Minibinder mutations against a prenyltransferase alpha-alpha toroid domain-containing protein from Endopterygota

Target sequence: MEAHGGYAFCGMSALVILQKGHLIDQQAFLRWLVQRQMKLEGGFQGRTNKLVDGCYSFWQGGTFPLIYLLLDKAGNTPKHHLFDERALQEYLLICCQNPNGGLIDKPGKHRDIFHTCYTLSGLSVAQRFLNQKRVLGSYRNELIETHPLYNVRPDLARKALLHFNNLGVPKRHVNVDT

Starting binder: EPYRFLDNPDNLTDDQWRRIIIDLRRTAREMDRMSLAQLRAALRDLRRGGRPFPSFGLRSPYFREQIIFLVRRRLP

In silico complex, binder last:
Amino acid sequence: MEAHGGYAFCGMSALVILQKGHLIDQQAFLRWLVQRQMKLEGGFQGRTNKLVDGCYSFWQGGTFPLIYLLLDKAGNTPKHHLFDERALQEYLLICCQNPNGGLIDKPGKHRDIFHTCYTLSGLSVAQRFLNQKRVLGSYRNELIETHPLYNVRPDLARKALLHFNNLGVPKRHVNVDT
Amino acid sequence: EPYRFLDNPDNLTDDQWRRIIIDLRRTAREMDRMSLAQLRAALRDLRRGGRPFPSFGLRSPYFREQIIFLVRRRLP
């Protein structure tokens, strides 16, 4: 049974949140994930034998920062992106822009907010590794960094996490004498 | 019409889609090797209905606007 990019992202996100990354074969998953990048097109497919799609720059490409967190915990810290981040940026910039604004699946497809959101998020992921940036084309192509789990600004994700952690969860051991 | 399949992207085969994408990437790399004068000449030719990029020039009039967009993005 082959994973799909959306399920792979959600499953990896769950493993990161639950701190259960040791439960999977991380190397086998990484091998599958790397192979989803189309060598000649430069973008990602959702699964084997499917076409490239700009939104999988997030669902597949955005899963790389998640697997990096797991590899780091296992002592296998990567030193550079484990996919071709230049090829992905080329695909998105050359093939996934509507000339009148917005982003698209591939040339000839209609723009929509789904592809605009996730293609931009995937571009942001491809532009950075740790504190190093590689922005293809012009410096004006640089996007704001996004949190690998929540796909928002990291400072806003931190604020939200602090807020909700401070609310507490009702404890079962609170005795109501009934 | 021998180019009808290019006028309706919903009828393209997977191999045709892959070829269009590969050729478009190759064409953009050609643009990166061109001078500003060459890019301006290519843009004028495109606007007259010409095909200045052999890597992609015979694919479809539909993608001509995409090629124009890519040339314009490389000009000041």
């Amino acid at each position: 049974m082959e994973a799909h990019g959306g399920y792979a992202f959600c499953g990896m996100s769950a493993l990161v949140i639950l701190q259960k990354g040791h439960l999977i074969d991380q190397q086998a998953f990484l091998r599958w994930l790397v192979q989803r990048q189309m060598k000649l097109e430069g973008g990602f497919q959702g699964r084997t034998n499917k076409l490239v799609d700009g939104c999988y720059s997030f669902w597949q490409g955005g899963t790389f920062p998640l697997i990096y967190l797991l590899l780091d915990k296992a002592g296998n810290t990567p030193k550079h992106h484990l996919f071709d981040e230049r090829a992905l940026q080329e695909y998105l910039l050359i093939c996934c822009q509507n000339p009148n604004g917005g982003l698209i699946d591939k040339p000839g497809k209609h723009r929509d907010i789904f592809h605009t959101c996730y293609t931009l998020s995937g571009l942001s992921v491809a532009q950075r590794f740790l504190n190093q940036k590689r922005v293809l084309g012009s410096y004006r192509n640089e996007l704001i960094e996004t949190h690998p789990l929540y796909n928002v600004r990291p400072d806003l994700a931190r604020k939200a996490l602090l807020h909700f952690n401070n609310l507490g969860v009702p404890k079962r051991h609170v005795n109501v004498d009934t | 019409e021998p180019y009808r399949f290019l006028d309706n992207p919903d009828n393209l085969t997977d191999d045709q889609w892959r070829r269009i994408i590969i050729d478009l990437r190759r064409t953009a790399r050609e643009m990166d090797r061109m001078s500003l004068a060459q890019l301006r000449a290519a843009l004028r030719d495109l606007r007259r209905g010409g095909r200045p990029f052999p890597s992609f020039g015979l694919r479809s009039p539909y993608f001509r606007e995409q090629i124009i967009f890519l040339v314009r993005r490389r000009l000041p």

All structures and outcomes were computed rather than measured, so every effect on binding is a prediction.

Trial 1. R25Y+E65V had a strongly negative predicted effect. In the starting binder, Arg25 on helix 1 formed a salt bridge with target Glu90 and hydrogen-bonded to the backbone of target Leu40 and Glu41, while Glu65 on helix 3 only grazed target Pro99. The variant could not be placed reliably. A rigid ring may fit poorly at position 25, but neither mutation was tested alone.

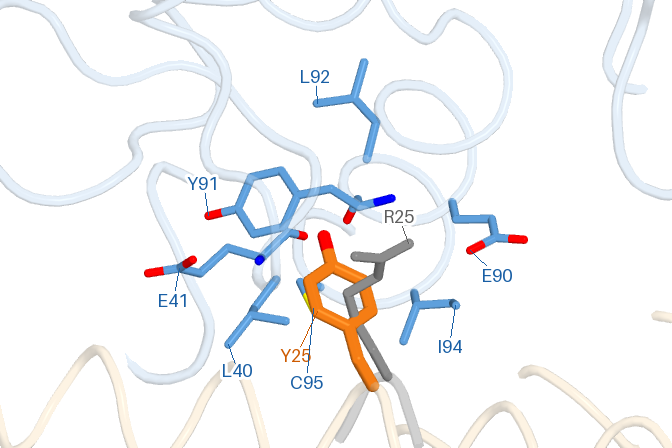
R25Y laid onto the earlier pose, with the old side chain gray, the new one orange and target residues, including Leu40, Glu41 and Glu90, blue. Here and below, any dashes link polar atoms that lie close in one sampled model; the text counts only contacts that most of the models share.

Trial 2. For Q66Y, the predicted effect was negative. Gln66 on binder helix 3 had hydrogen-bonded to the target backbone at Ile94 and Gln97. Tyrosine kept those bonds and added contacts with target Cys95 and Pro99, but binder Leu24 lost target Ile94. The larger ring may have disturbed neighboring packing.

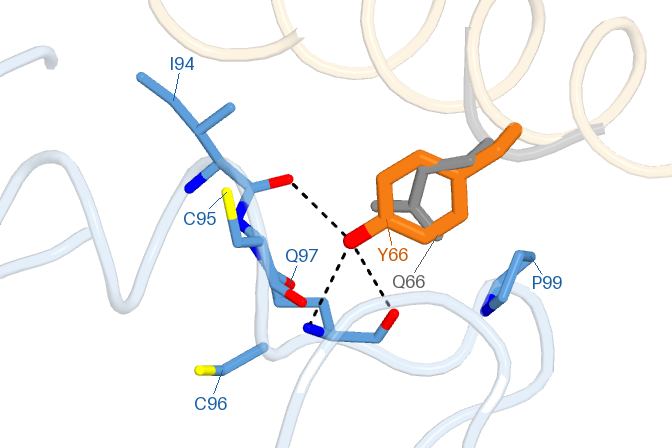
Q66Y with target Ile94, Cys95, Gln97 and Pro99.

Trial 3. R25Y+Q66T was strongly negative in the prediction, and no dependable binding mode emerged. Both original side chains had hydrogen-bonded to the target backbone. Threonine may be too short to reach it, though the tyrosine shared with trial 1 could also be responsible.

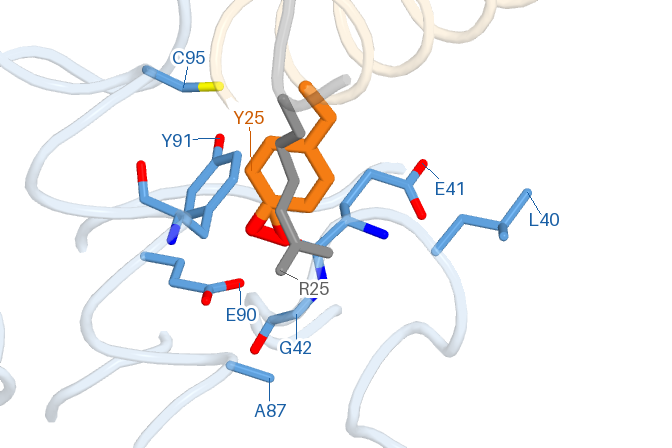
R25Y among target Leu40, Glu41, Glu90 and Tyr91.

Trial 4. The predicted effect of R18P+A28V was negative. Binder Arg18 had formed a salt bridge with target Glu41 and rested against target Leu51, whereas proline scarcely reached Glu41. Binder Val28 met target Ile94 as alanine had. The lost charge pair and proline's tendency to break helices make position 18 the likelier cause.

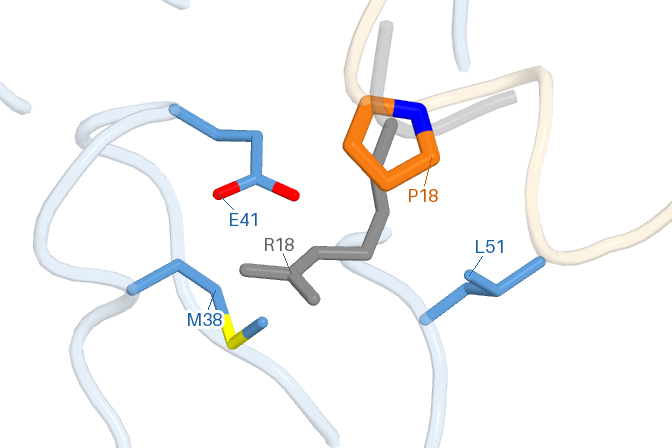
R18P near target Met38, Glu41 and Leu51.

Trial 5. Y62T+F63W produced a large negative predicted effect. On binder helix 3, Tyr62 had made no consistent contact, while Phe63 lay against target Pro107 and Gly108. Tryptophan might be too bulky beside that loop, but the variant's placement was too uncertain to tell.

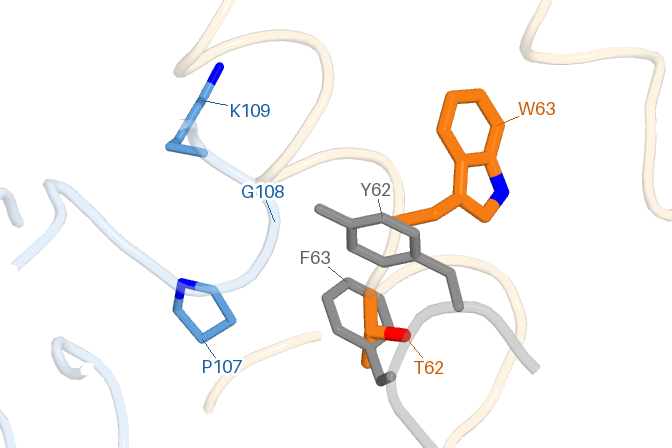
Y62T+F63W laid onto the earlier pose, with target Pro107, Gly108 and Lys109.

Trial 6. With I22V+R29E, the predicted effect was strongly negative, and no reliable complex was obtained. Binder Ile22 had touched target Leu40, and binder Arg29 had paired with target Glu90. Reversing that charge probably turned attraction into repulsion, although the shorter valine may have contributed.

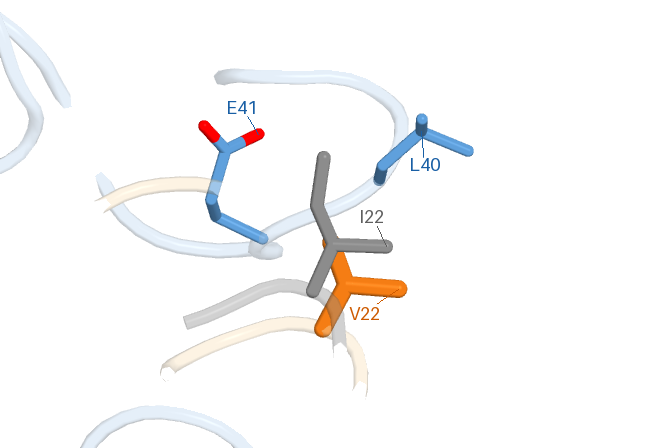
I22V beside target Leu40 and Glu41.

Trial 7. R25M+R73A had a positive predicted effect and replaced the start as the best design so far. Binder Met25 traded arginine's polar bonds for packing against target Glu90, Tyr91, Ile94 and Cys95. Binder Ala73 gave up only a marginal contact with target Gln97. A flexible, nonpolar chain plausibly suits this partly hydrophobic patch, but the gain belonged to the pair.

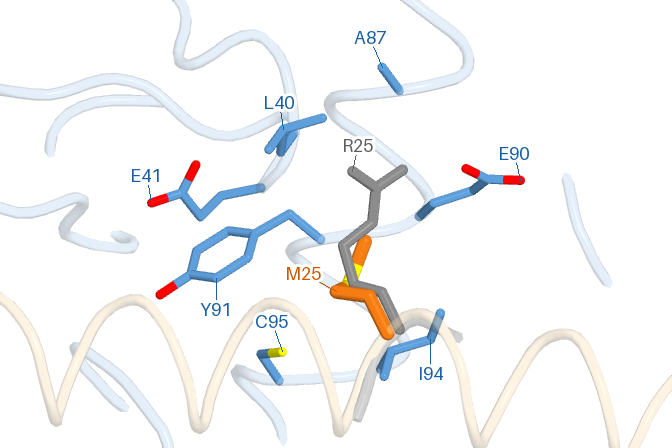
R25M with target Glu90, Tyr91, Ile94 and Cys95.

Trial 8. L70Y, added to that design, was positive in the prediction and was kept. Leucine on binder helix 3 had reached only target Ile94, while tyrosine also covered Leu93 and Leu136, probably burying more hydrophobic surface. Binder Asp32 gained a salt bridge with target Arg86, though it also neared the like-charged Glu90. Binder Met25 shifted from target Ile94 and Cys95 toward Glu41.

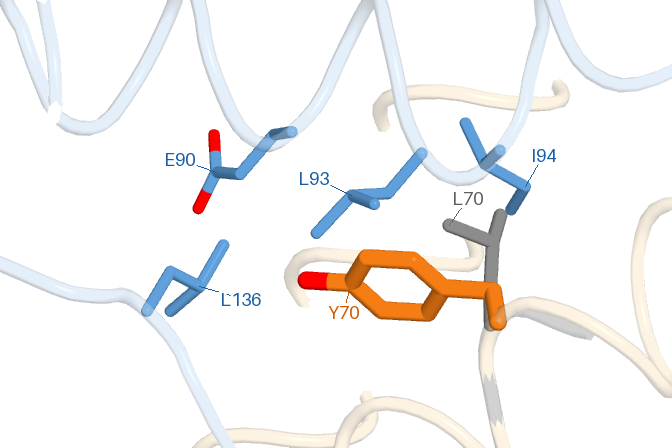
L70Y with target Leu93, Ile94 and Leu136, the old binder laid onto the new pose.

Trial 9. The predicted effect of I22L was about neutral, so Ile22 stayed. Both side chains lay against target Leu40 and Glu41, suggesting that either branching pattern fits. New contacts elsewhere brought no evident benefit.

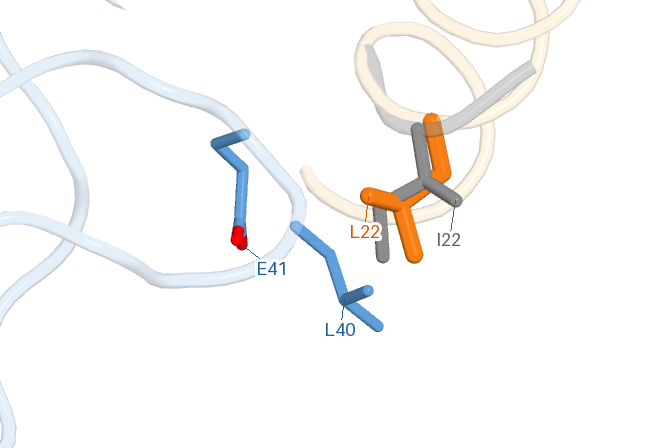
I22L beside target Leu40 and Glu41.

Trial 10. D14Y+M25L gave a negative predicted effect. Binder Tyr14 extended aspartate's contact with target Leu51 to Asn49 and Lys50. Binder Leu25 exchanged target Tyr91 for Ile94 and Cys95. Meanwhile, binder Ile21 lost target Pro107 and binder Leu24 lost target Ile94, so either mutation may have unsettled helix 1.

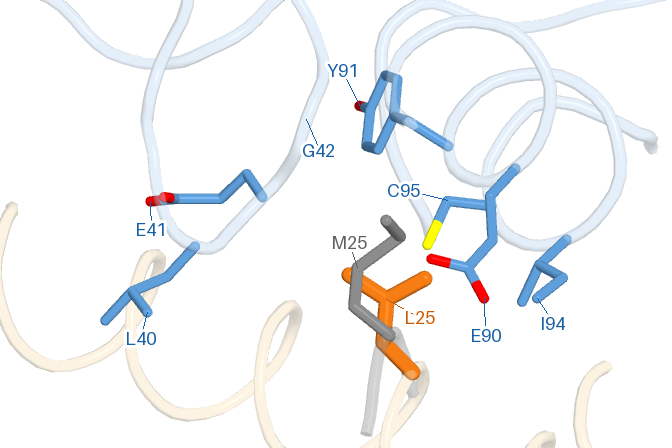
M25L among target Glu41, Glu90, Tyr91, Ile94 and Cys95.

Trial 11. For F63N, the prediction was strongly negative. The binder's phenylalanine had rested on target Pro107, which asparagine hardly reached. The salt bridge from binder Asp32 to target Arg86 also disappeared. Aromatic rings pack well against proline, and a small polar amide was probably a poor substitute.

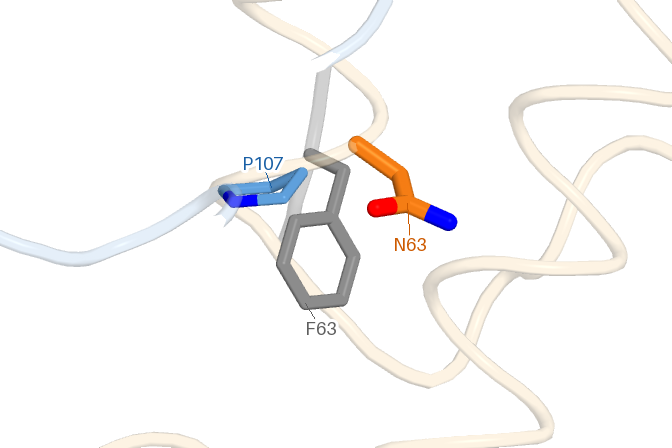
F63N with target Pro107, the old binder laid onto the new pose.

Trial 12. D14V+L24Y had a large negative predicted effect and left no trustworthy placement. Binder Asp14 had touched target Leu51, and binder Leu24 had nestled among target Ile94, Cys95 and Pro107. Tyrosine may have overfilled that space, although valine, a weak helix former, could share the blame.

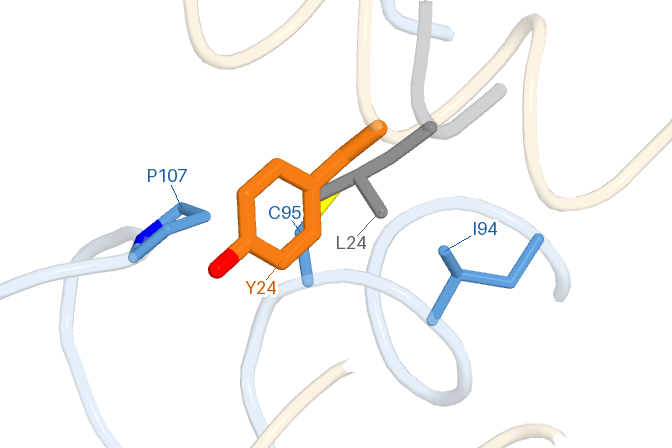
L24Y with target Ile94, Cys95 and Pro107.

Trial 13. The predicted effect of W17Y+R33S was positive, and both mutations were carried forward. In the best design so far, Trp17 had lain against target Pro107 and Gly108. Tyrosine instead met target Leu51, Lys106 and Lys109, hydrogen-bonding to the last. Binder position 33 had no consistent contact before or after, so Tyr17 was the likelier contributor, though it was not tested alone.

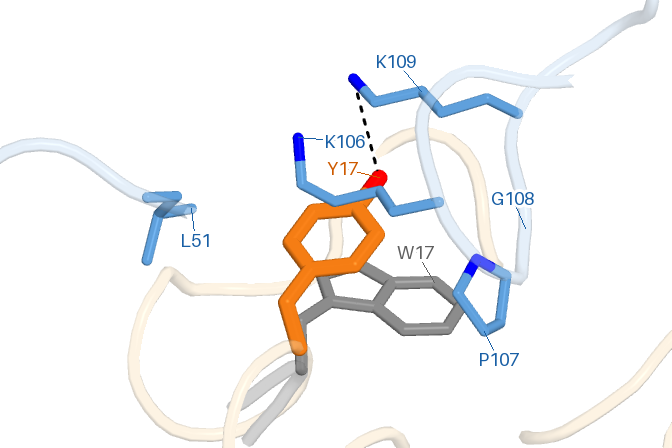
W17Y with target Leu51, Lys106, Pro107 and Lys109.

Trial 14. E1M+P76V, at the binder's two ends, was strongly negative in the prediction. Position 1 had no lasting contact either way, but a backbone hydrogen bond between binder Pro76 and target Arg140 vanished. The binder shifted, and its Ile21 lost target Tyr91. Proline may have steadied the terminus, though the contacts did not fully explain so large an effect.

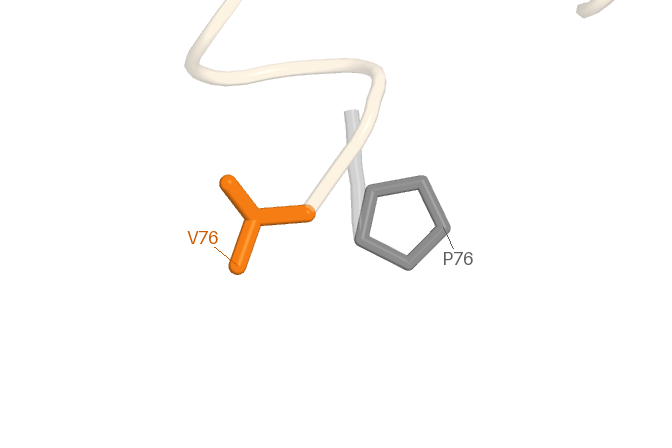
P76V, with the old binder laid onto the new pose and no target residue near enough to draw.

Trial 15. Y70L, a return to the original residue, had a negative predicted effect, so Tyr70 stayed. Leucine kept target Ile94 but lost Leu93 and Leu136. This mirrored trial 8 and supported the value of covering the wider hydrophobic patch.

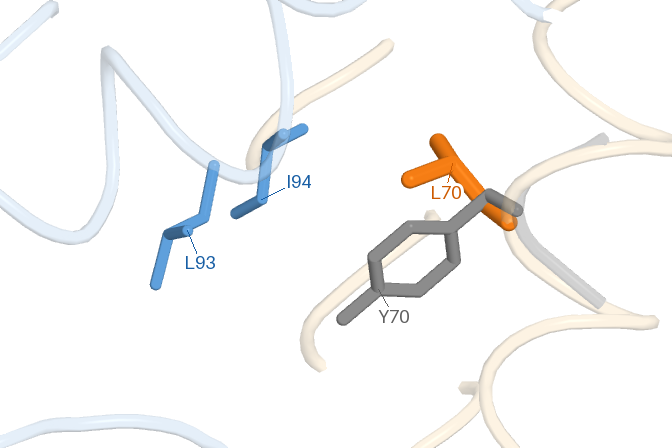
Y70L with target Leu93 and Ile94, the old binder laid onto the new pose.

Trial 16. D14V+L24Y, now on the design carrying Tyr17 and Ser33, again had a strongly negative predicted effect. Binder Asp14 and Leu24 had held the same contacts as before trial 12, and again the variant could not be positioned reliably. Crowding at position 24 remained plausible but unproven.

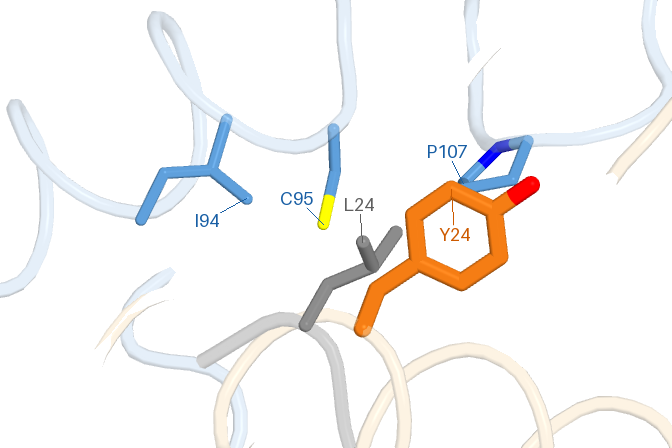
L24Y beside target Ile94, Cys95 and Pro107.

The best design overall came from trial 13 and carried W17Y+R25M+R33S+L70Y+R73A. Its predicted effect relative to the start was strongly positive, and its interface was modeled with confidence.

Final binder: EPYRFLDNPDNLTDDQYRRIIIDLMRTAREMDSMSLAQLRAALRDLRRGGRPFPSFGLRSPYFREQIIFYVRARLP

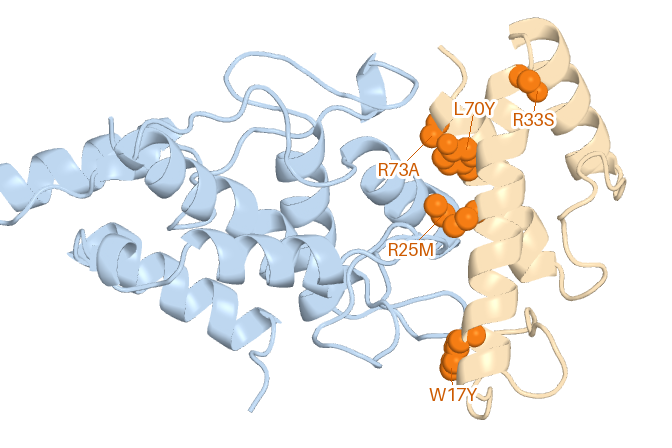
The final complex, with the target pale blue, the binder pale orange and side chains that differ from the start as orange spheres.

Against this target, the predictions favor a nonpolar center on binder helix 1, with Ile21, Leu24 and a flexible Met25 together covering target Tyr91, Ile94, Cys95 and Pro107. Around it, they favor positive charges at binder positions 18 and 29, facing target Glu41 and Glu90, and a tyrosine at 17 that can hydrogen-bond to target Lys109. Binder position 22 accepts isoleucine or leucine.

On helix 3, single mutations support Tyr70 across target Leu93, Ile94 and Leu136, and glutamine over tyrosine at 66, against the target backbone. They also support phenylalanine over asparagine at 63, although that ring was not among the final interface contacts.

The predictions disfavor tyrosine at binder positions 24 and 25, proline at 18, a negative charge at 29 and replacing Pro76, but each of these warnings rests on paired mutations. Extra contacts alone were no guarantee of a predicted gain, so a larger side chain should also be judged by what its neighbors lose.